The target was an HMA domain-containing protein from an unclassified Sulfurovum: MIQKTVNKTAQGVDIHFTGSVDKTKIFTMVENCSHGKCDCMKEDTKRKIKEMHVEDLGDGEIKIVLTGDIEKQEINEAIQRSKVL

The starting binder was a nanobody, numbered here sequentially along its chain: QVQLQESGGGLVQAGGSLRLSCKASGIIFSRYFVTWYRQAPGKERELVALIDPRGSGGTVDSVKGRFTISRDNVQNTVYLEMNNLKPEDTAVYYCNAFRFFSRPDYWGQGTQVTVSS

Computed backbone of the complex, before any changes:
């Protein structure tokens, strides 16, 4: 079971995935959202994201770091709408 | 004009090693995510590895411990080091480059890897 925790950071928001993380699904989601194909995010949210990167923390943990003027709640709602995760 | 060129493929015995390279021209590779995909005959293309602009990422679980992805931003190149190769790794390997907010991604033409038993 994948657990997802969204945290506000000084530069934006990060998303921490733990548990039985499927790297194929996470990497596919990163690629899709980078192309603007992530239907889970509202257009206003997409425009506020300036940068994205992935941190593989090992042991089934992956963190996605979003930089921009974005808030924890709008990312939480996007994750809940995602069909990939 | 953007071009990605894969190289380093070939024929190798099972248990052997190969290092694939993906060299870019026309873009600054250090700003791009780079993925490796492979496609065996009669099968769908599958993701093998991803590396982000900062050098973080990794490989999918099916090749964990055997494949390593890395980048050299000075040479504008990304590598896929493949060890302990198995016949099921036989495929055409493609590199793909994209960045956040990018419209289309870029694809190489592919390099053949054939692992004989």
């Amino acid at each position: 079971m994948i657990q997802k925790t969204v945290n506000k950071t000084a530069q934006g928001v990060d998303i921490h995935f733990t548990g039985s993380v499927d790297k194929t699904k996470i990497f596919t989601m990163v690629e899709n959202c980078s192309h603007g194909k992530c239907d889970c995010m509202k257009e206003d949210t997409k425009r506020k994201i300036k940068e994205m990167h992935v941190e593989d923390l090992g042991d089934g943990e992956i963190k996605i770091v979003l930089t921009g003027d974005i808030e924890k709640q709008e990312i939480n709602e996007a994750i809940q709408r995602s069909k990939v995760l | 004009q953007v071009q990605l060129q894969e190289s380093g493929g070939g024929l190798v015995q099972a248990g052997g090693s190969l290092r694939l390279s993906c060299k870019a021209s026309g873009i600054i590779f250090s700003r791009y995510f780079v993925t490796w995909y492979r496609q065996a005959p009669g099968k769908e293309r599958e993701l093998v590895a991803l590396i982000d602009p900062r050098g973080s990422g990794g490989t999918v679980d099916s090749v964990k411990g055997r494949f390593t992805i890395s980048r050299d931003n000075v040479q504008n190149t990304v590598y896929l080091e493949m060890n302990n190769l198995k016949p099921e790794d036989t495929a055409v390997y493609y590199c793909n480059a994209f960045r956040f907010f990018s419209r289309p991604d870029y694809w190489g033409q592919g390099t053949q890897v054939t692992v004989s038993s």

The site combined a helical surface of the target, including F27, V30, E31 and S34, with a strand running through E51, M52, H53 and V54. The nanobody's framework lay against the helix, CDR2 met the strand, and CDR3 reached toward S34, K46 and I49. Every structure and binding effect described here was computed, and none was measured.

## Design 1: positions 54 and 58

Once R to T at position 54 and G to F at position 58 were introduced in CDR2, the predicted interaction weakened sharply. R54 had formed a salt bridge with target E51 and a hydrogen bond with H53, while G58 only grazed target F27 and D56. The variant had no reliable pose. Either the lost charge or the added bulk could have been responsible.

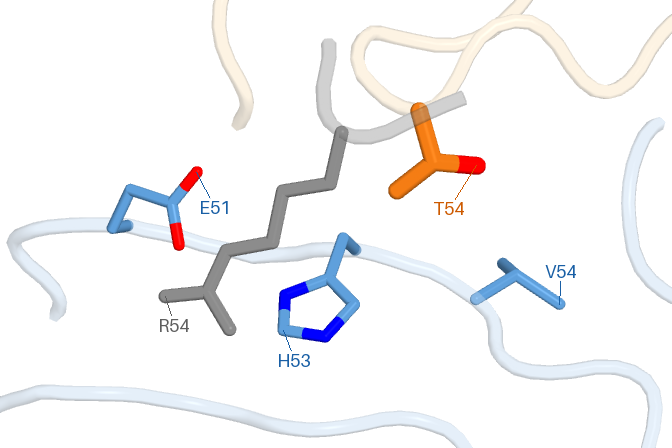
R to T at position 54 near target E51, H53 and V54, with the old side chain gray, the new one orange and target residues blue. The close-ups each come from a single predicted structure, whose polar contacts are dashed; some don't hold up in repeat predictions, and the text doesn't count them.

## Design 2: position 52

With D to E at position 52 in CDR2, predicted recognition was poorer than in the starting nanobody. D52 had rested against target H53 and hydrogen-bonded to the V54 backbone. Glutamate gave no dependable pose, suggesting that the charge alone was insufficient and side-chain length mattered.

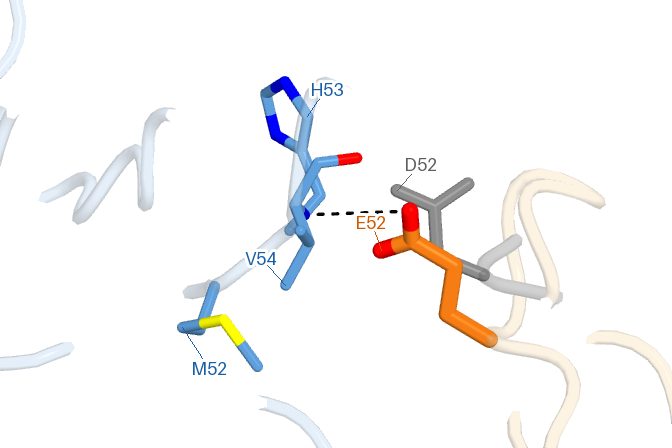
D to E at position 52 near target M52, H53 and V54.

## Design 3: position 100

F to L at position 100 in CDR3 was predicted to bind better than the start. The phenylalanine had contacted target C33, S34, I49 and M52, whereas leucine settled against E51 and M52. A smaller hydrophobic group may have fitted more comfortably beside the strand. This became the current lead.

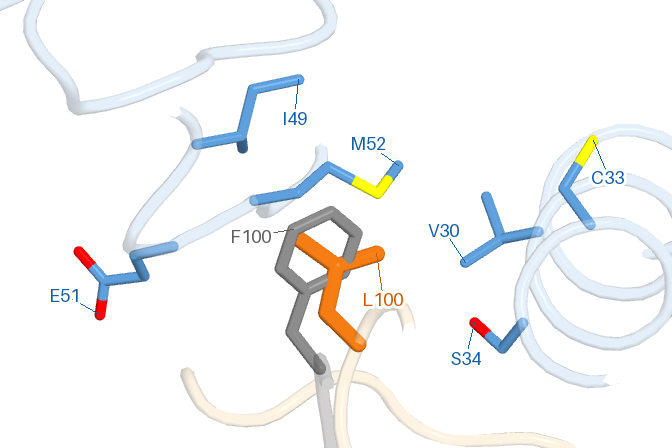
F to L at position 100 among target C33, S34, I49, E51 and M52.

## Design 4: positions 52 and 101

D to N at position 52 with F to I at position 101 was, in short, predicted to be much worse than the current lead. N52 kept the hydrogen bond to target V54 but left F27. In CDR3, F101 had nestled among target C33, S34, M41, K46 and I49; isoleucine retained only a backbone hydrogen bond to S34, and the pose shifted. The lost packing was a plausible cause, although neither replacement was tested alone.

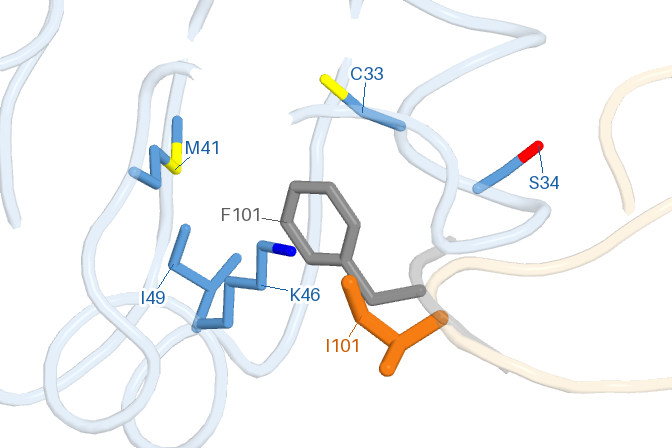
F to I at position 101 among target C33, S34, M41, K46 and I49.

## Design 5: position 102

For S to D at position 102 in CDR3, the computed verdict was weaker binding than the current lead. Serine had only brushed target S34, and aspartate made no consistent contact. Elsewhere, binder R54 lost its salt bridge to target E51, so the effect may have been indirect.

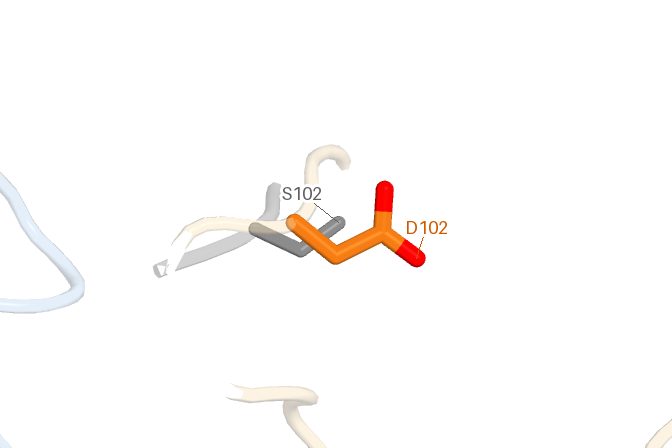
S to D at position 102, with no target residue close enough to draw.

## Design 6: positions 100 and 102

The calculations indicated that L to Y at position 100 with S to W at position 102 strongly disfavored complex formation. L100 had lain against target E51 and M52, with S102 at the fringe of S34. No reliable pose remained. Two large rings may have crowded CDR3, but their effects could not be separated.

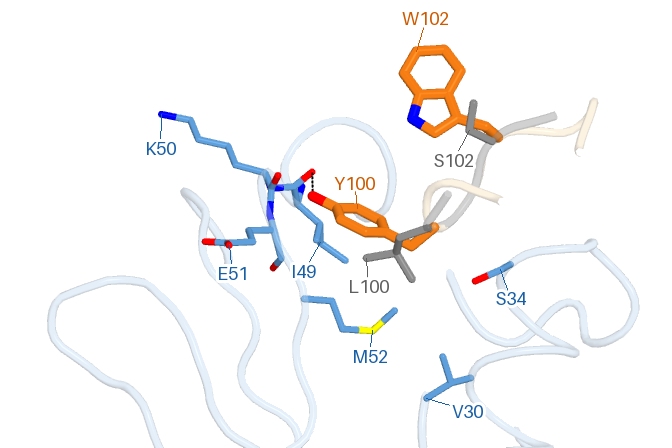
L to Y at position 100 and S to W at position 102 near target S34, I49, E51 and M52.

## Design 7: position 28

After I to S at position 28 in CDR1, the predicted interaction remained about the same. Neither residue touched the target consistently, which probably explained the tolerance. The current lead kept its isoleucine.

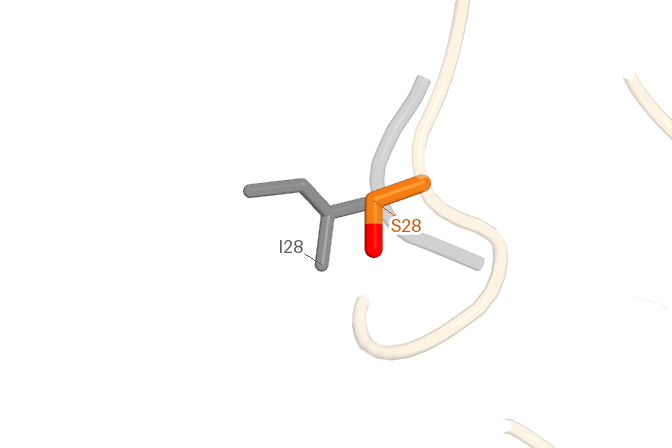
I to S at position 28, with no target residue close enough to draw.

## Design 8: position 53

With P to K at position 53 in CDR2, modelled recognition fell below that of the current lead. Proline had skimmed target M52, and lysine merely approached E51 without forming a salt bridge. Proline's rigidity may have helped position the neighboring binder residues D52 and R54.

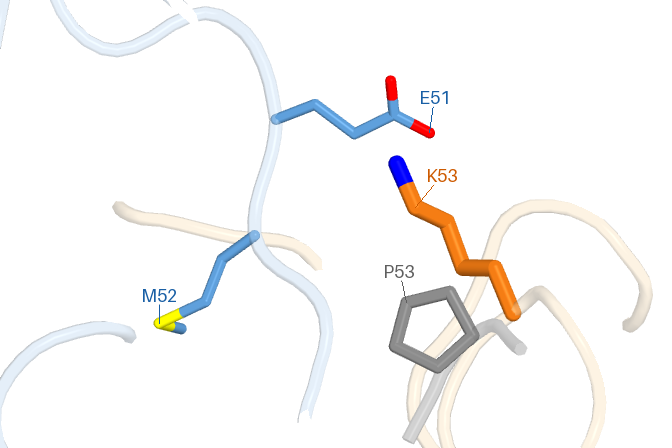
P to K at position 53 near target E51 and M52.

## Design 9: position 100

L to S at position 100 was expected to bind far worse than the current lead. Leucine had packed against target E51 and M52, and with serine no convincing pose emerged. A small polar group presumably could not cover a surface that both leucine and phenylalanine had served.

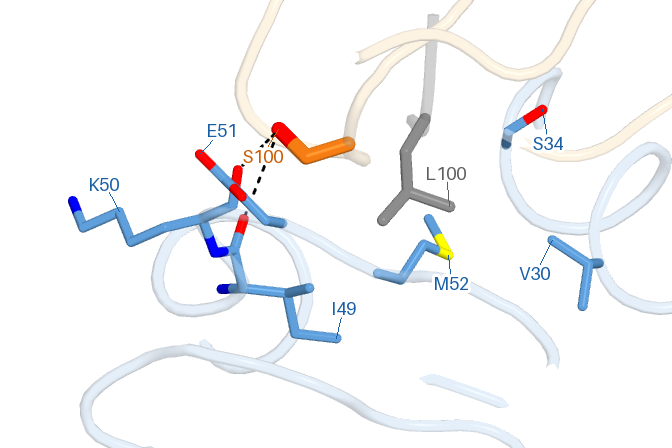
L to S at position 100 near target S34, I49, E51 and M52.

## Design 10: position 53

In a word, the prediction for P to W at position 53 was worse. Tryptophan turned a marginal contact with target M52 into a hydrogen bond to its backbone, yet still trailed the current lead. With two very different substitutes falling short, the loss of proline itself seemed the likelier cause.

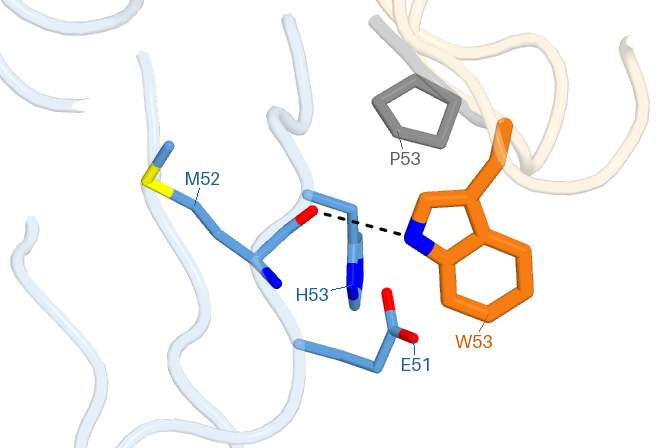
P to W at position 53 near target E51, M52 and H53.

## Design 11: positions 52 and 101

D to S at position 52 with F to Y at position 101 drew a prediction of weakened binding. S52 stayed against target H53 but lost the hydrogen bond to V54. Y101 hydrogen-bonded to the target's K46 backbone while giving up packing on C33, M41 and I49, and the pose moved. Either loss could have outweighed the new bond.

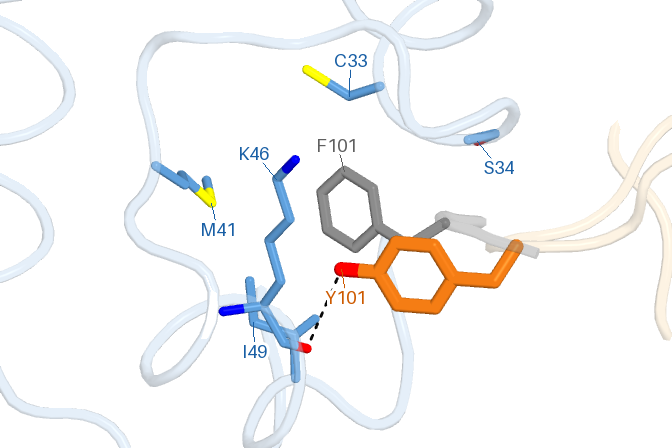
F to Y at position 101 among target C33, S34, M41, K46 and I49.

## Design 12: position 56

By calculation, S to R at position 56 in CDR2 disfavored the complex relative to the current lead. Serine had hydrogen-bonded to target K23 and the V54 backbone. Arginine exchanged these bonds for a salt bridge with target E55, but its long side chain may have suited this close approach to the strand poorly.

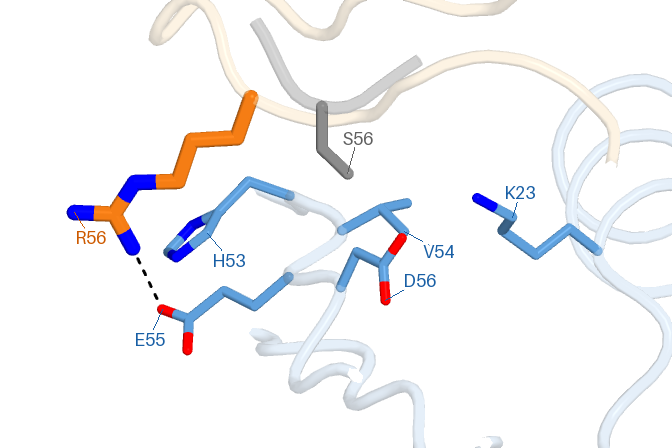
S to R at position 56 near target K23, V54 and E55.

## Design 13: positions 56 and 100

Once S to G at position 56 and L to F at position 100 were made, the predicted interaction was essentially unchanged. Glycine lost serine's hydrogen bonds, but binder G57 gained a backbone bond to target V54. F100 returned to target C33, S34, I49 and M52. Since leucine had earlier outperformed phenylalanine, glycine may have offset the reversal. Neither replacement was kept at this stage.

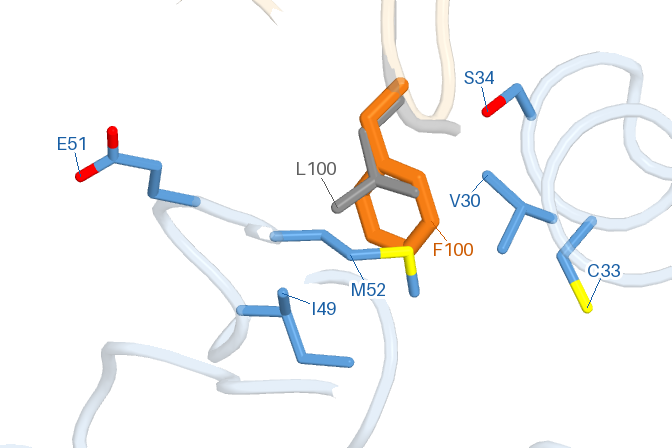
L to F at position 100 among target C33, S34, I49, E51 and M52.

## Design 14: position 104

With P to L at position 104 in CDR3, predicted recognition improved over the current lead. Neither residue made steady target contact, so local packing did not explain the gain. The pose shifted: binder Y37 packed against target E31, binder L47 against F27, and binder D52 hydrogen-bonded to H53. Removing proline may have let CDR3 relax. This design became the current lead.

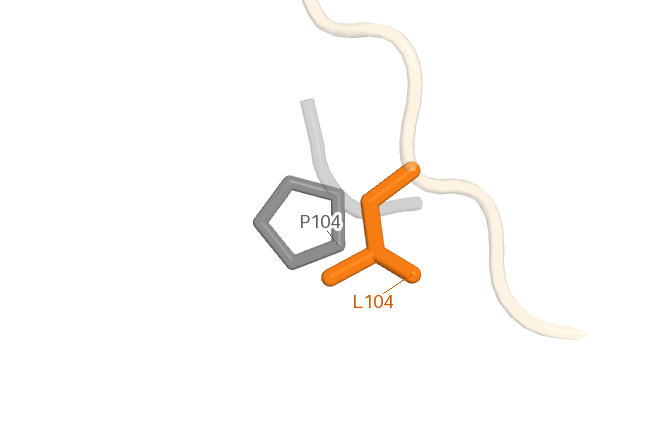
P to L at position 104, with no target residue close enough to draw.

## Design 15: positions 35 and 101

T to I at position 35 in CDR1 with F to L at position 101 was expected to bind worse than the current lead. I35 pressed against target E31, which threonine had hardly touched, and binder Y37 lost its hydrogen bond to that glutamate. L101 kept the backbone bond to target S34 and contact with K46, but no longer packed on C33, M41 or I49. Both changes were plausible contributors.

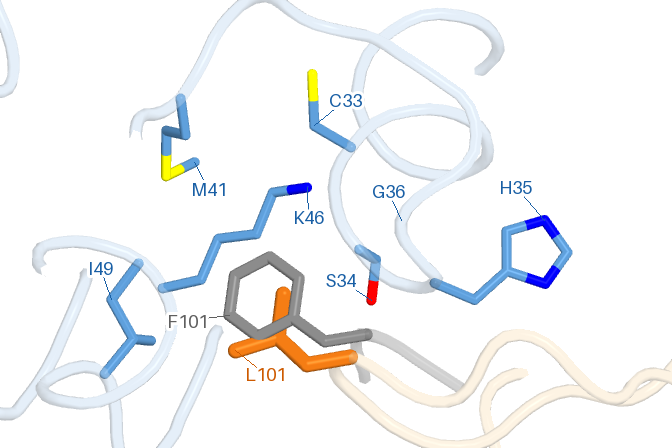
F to L at position 101 among target C33, S34, M41, K46 and I49.

## Design 16: positions 56 and 102

S to G at position 56 with S to D at position 102 was, in a word, better by prediction than the current lead. Glycine gave up serine's hydrogen bond to target H53, and D102, like the serine before it, only grazed target S34 and H35. These contacts did not account for the gain. Aspartate had been unfavorable in design 5, so either G56 carried the improvement or the surrounding changes had altered aspartate's effect. Both replacements were kept.

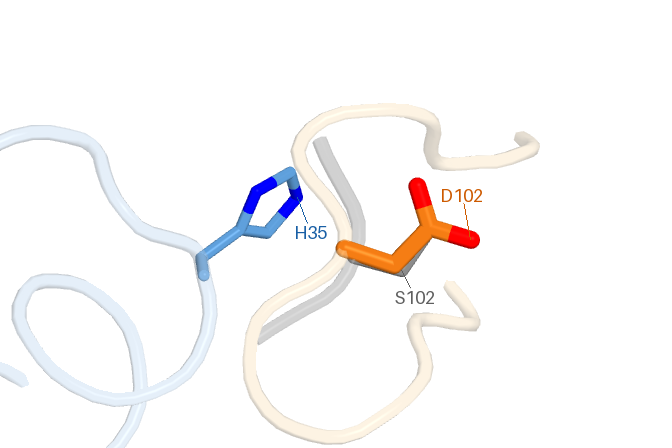
S to D at position 102 near target H35.

## What this target wants

Design 16 was the best overall, predicted to bind far better than the start through a confidently modelled interface. It carried S to G at position 56, F to L at position 100, S to D at position 102 and P to L at position 104.

Final sequence: QVQLQESGGGLVQAGGSLRLSCKASGIIFSRYFVTWYRQAPGKERELVALIDPRGGGGTVDSVKGRFTISRDNVQNTVYLEMNNLKPEDTAVYYCNAFRLFDRLDYWGQGTQVTVSS

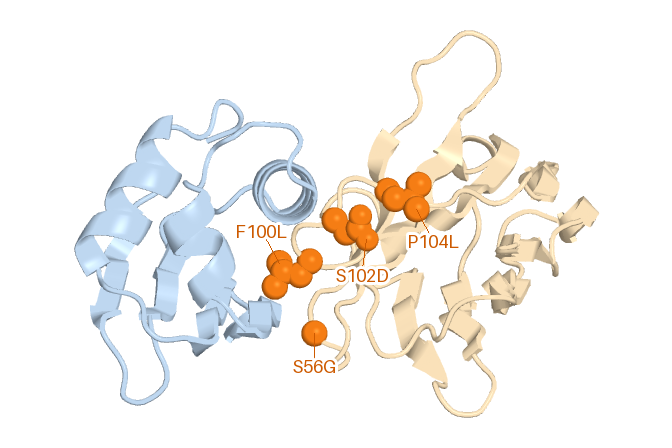
The final complex, with the target pale blue, the binder pale orange and side chains that differ from the start as orange spheres.

Along the target's strand, the predictions favored a short acidic side chain at binder position 52 for H53 and the V54 backbone, proline at 53, and a small residue at 56. Binder R54 supplied a positive partner for target E51, though its contribution was never isolated. On the helix, binder L47 and L50 covered target F27, F33 met V30, and Y37 hydrogen-bonded to E31.

In CDR3, the predictions favored a medium-sized hydrophobic residue at 100, against target M52, and phenylalanine at 101, among target C33, M41, K46 and I49. Every substitute at 101 packed less extensively, although each came with a second replacement. Leucine was preferred to proline at 104 despite lying outside the contact surface.

The predictions argued against lengthening the acid at 52, placing a small polar group at 100, or introducing long or bulky side chains at 53 or 56 in the binder. A new hydrogen bond or salt bridge did not by itself ensure better predicted binding.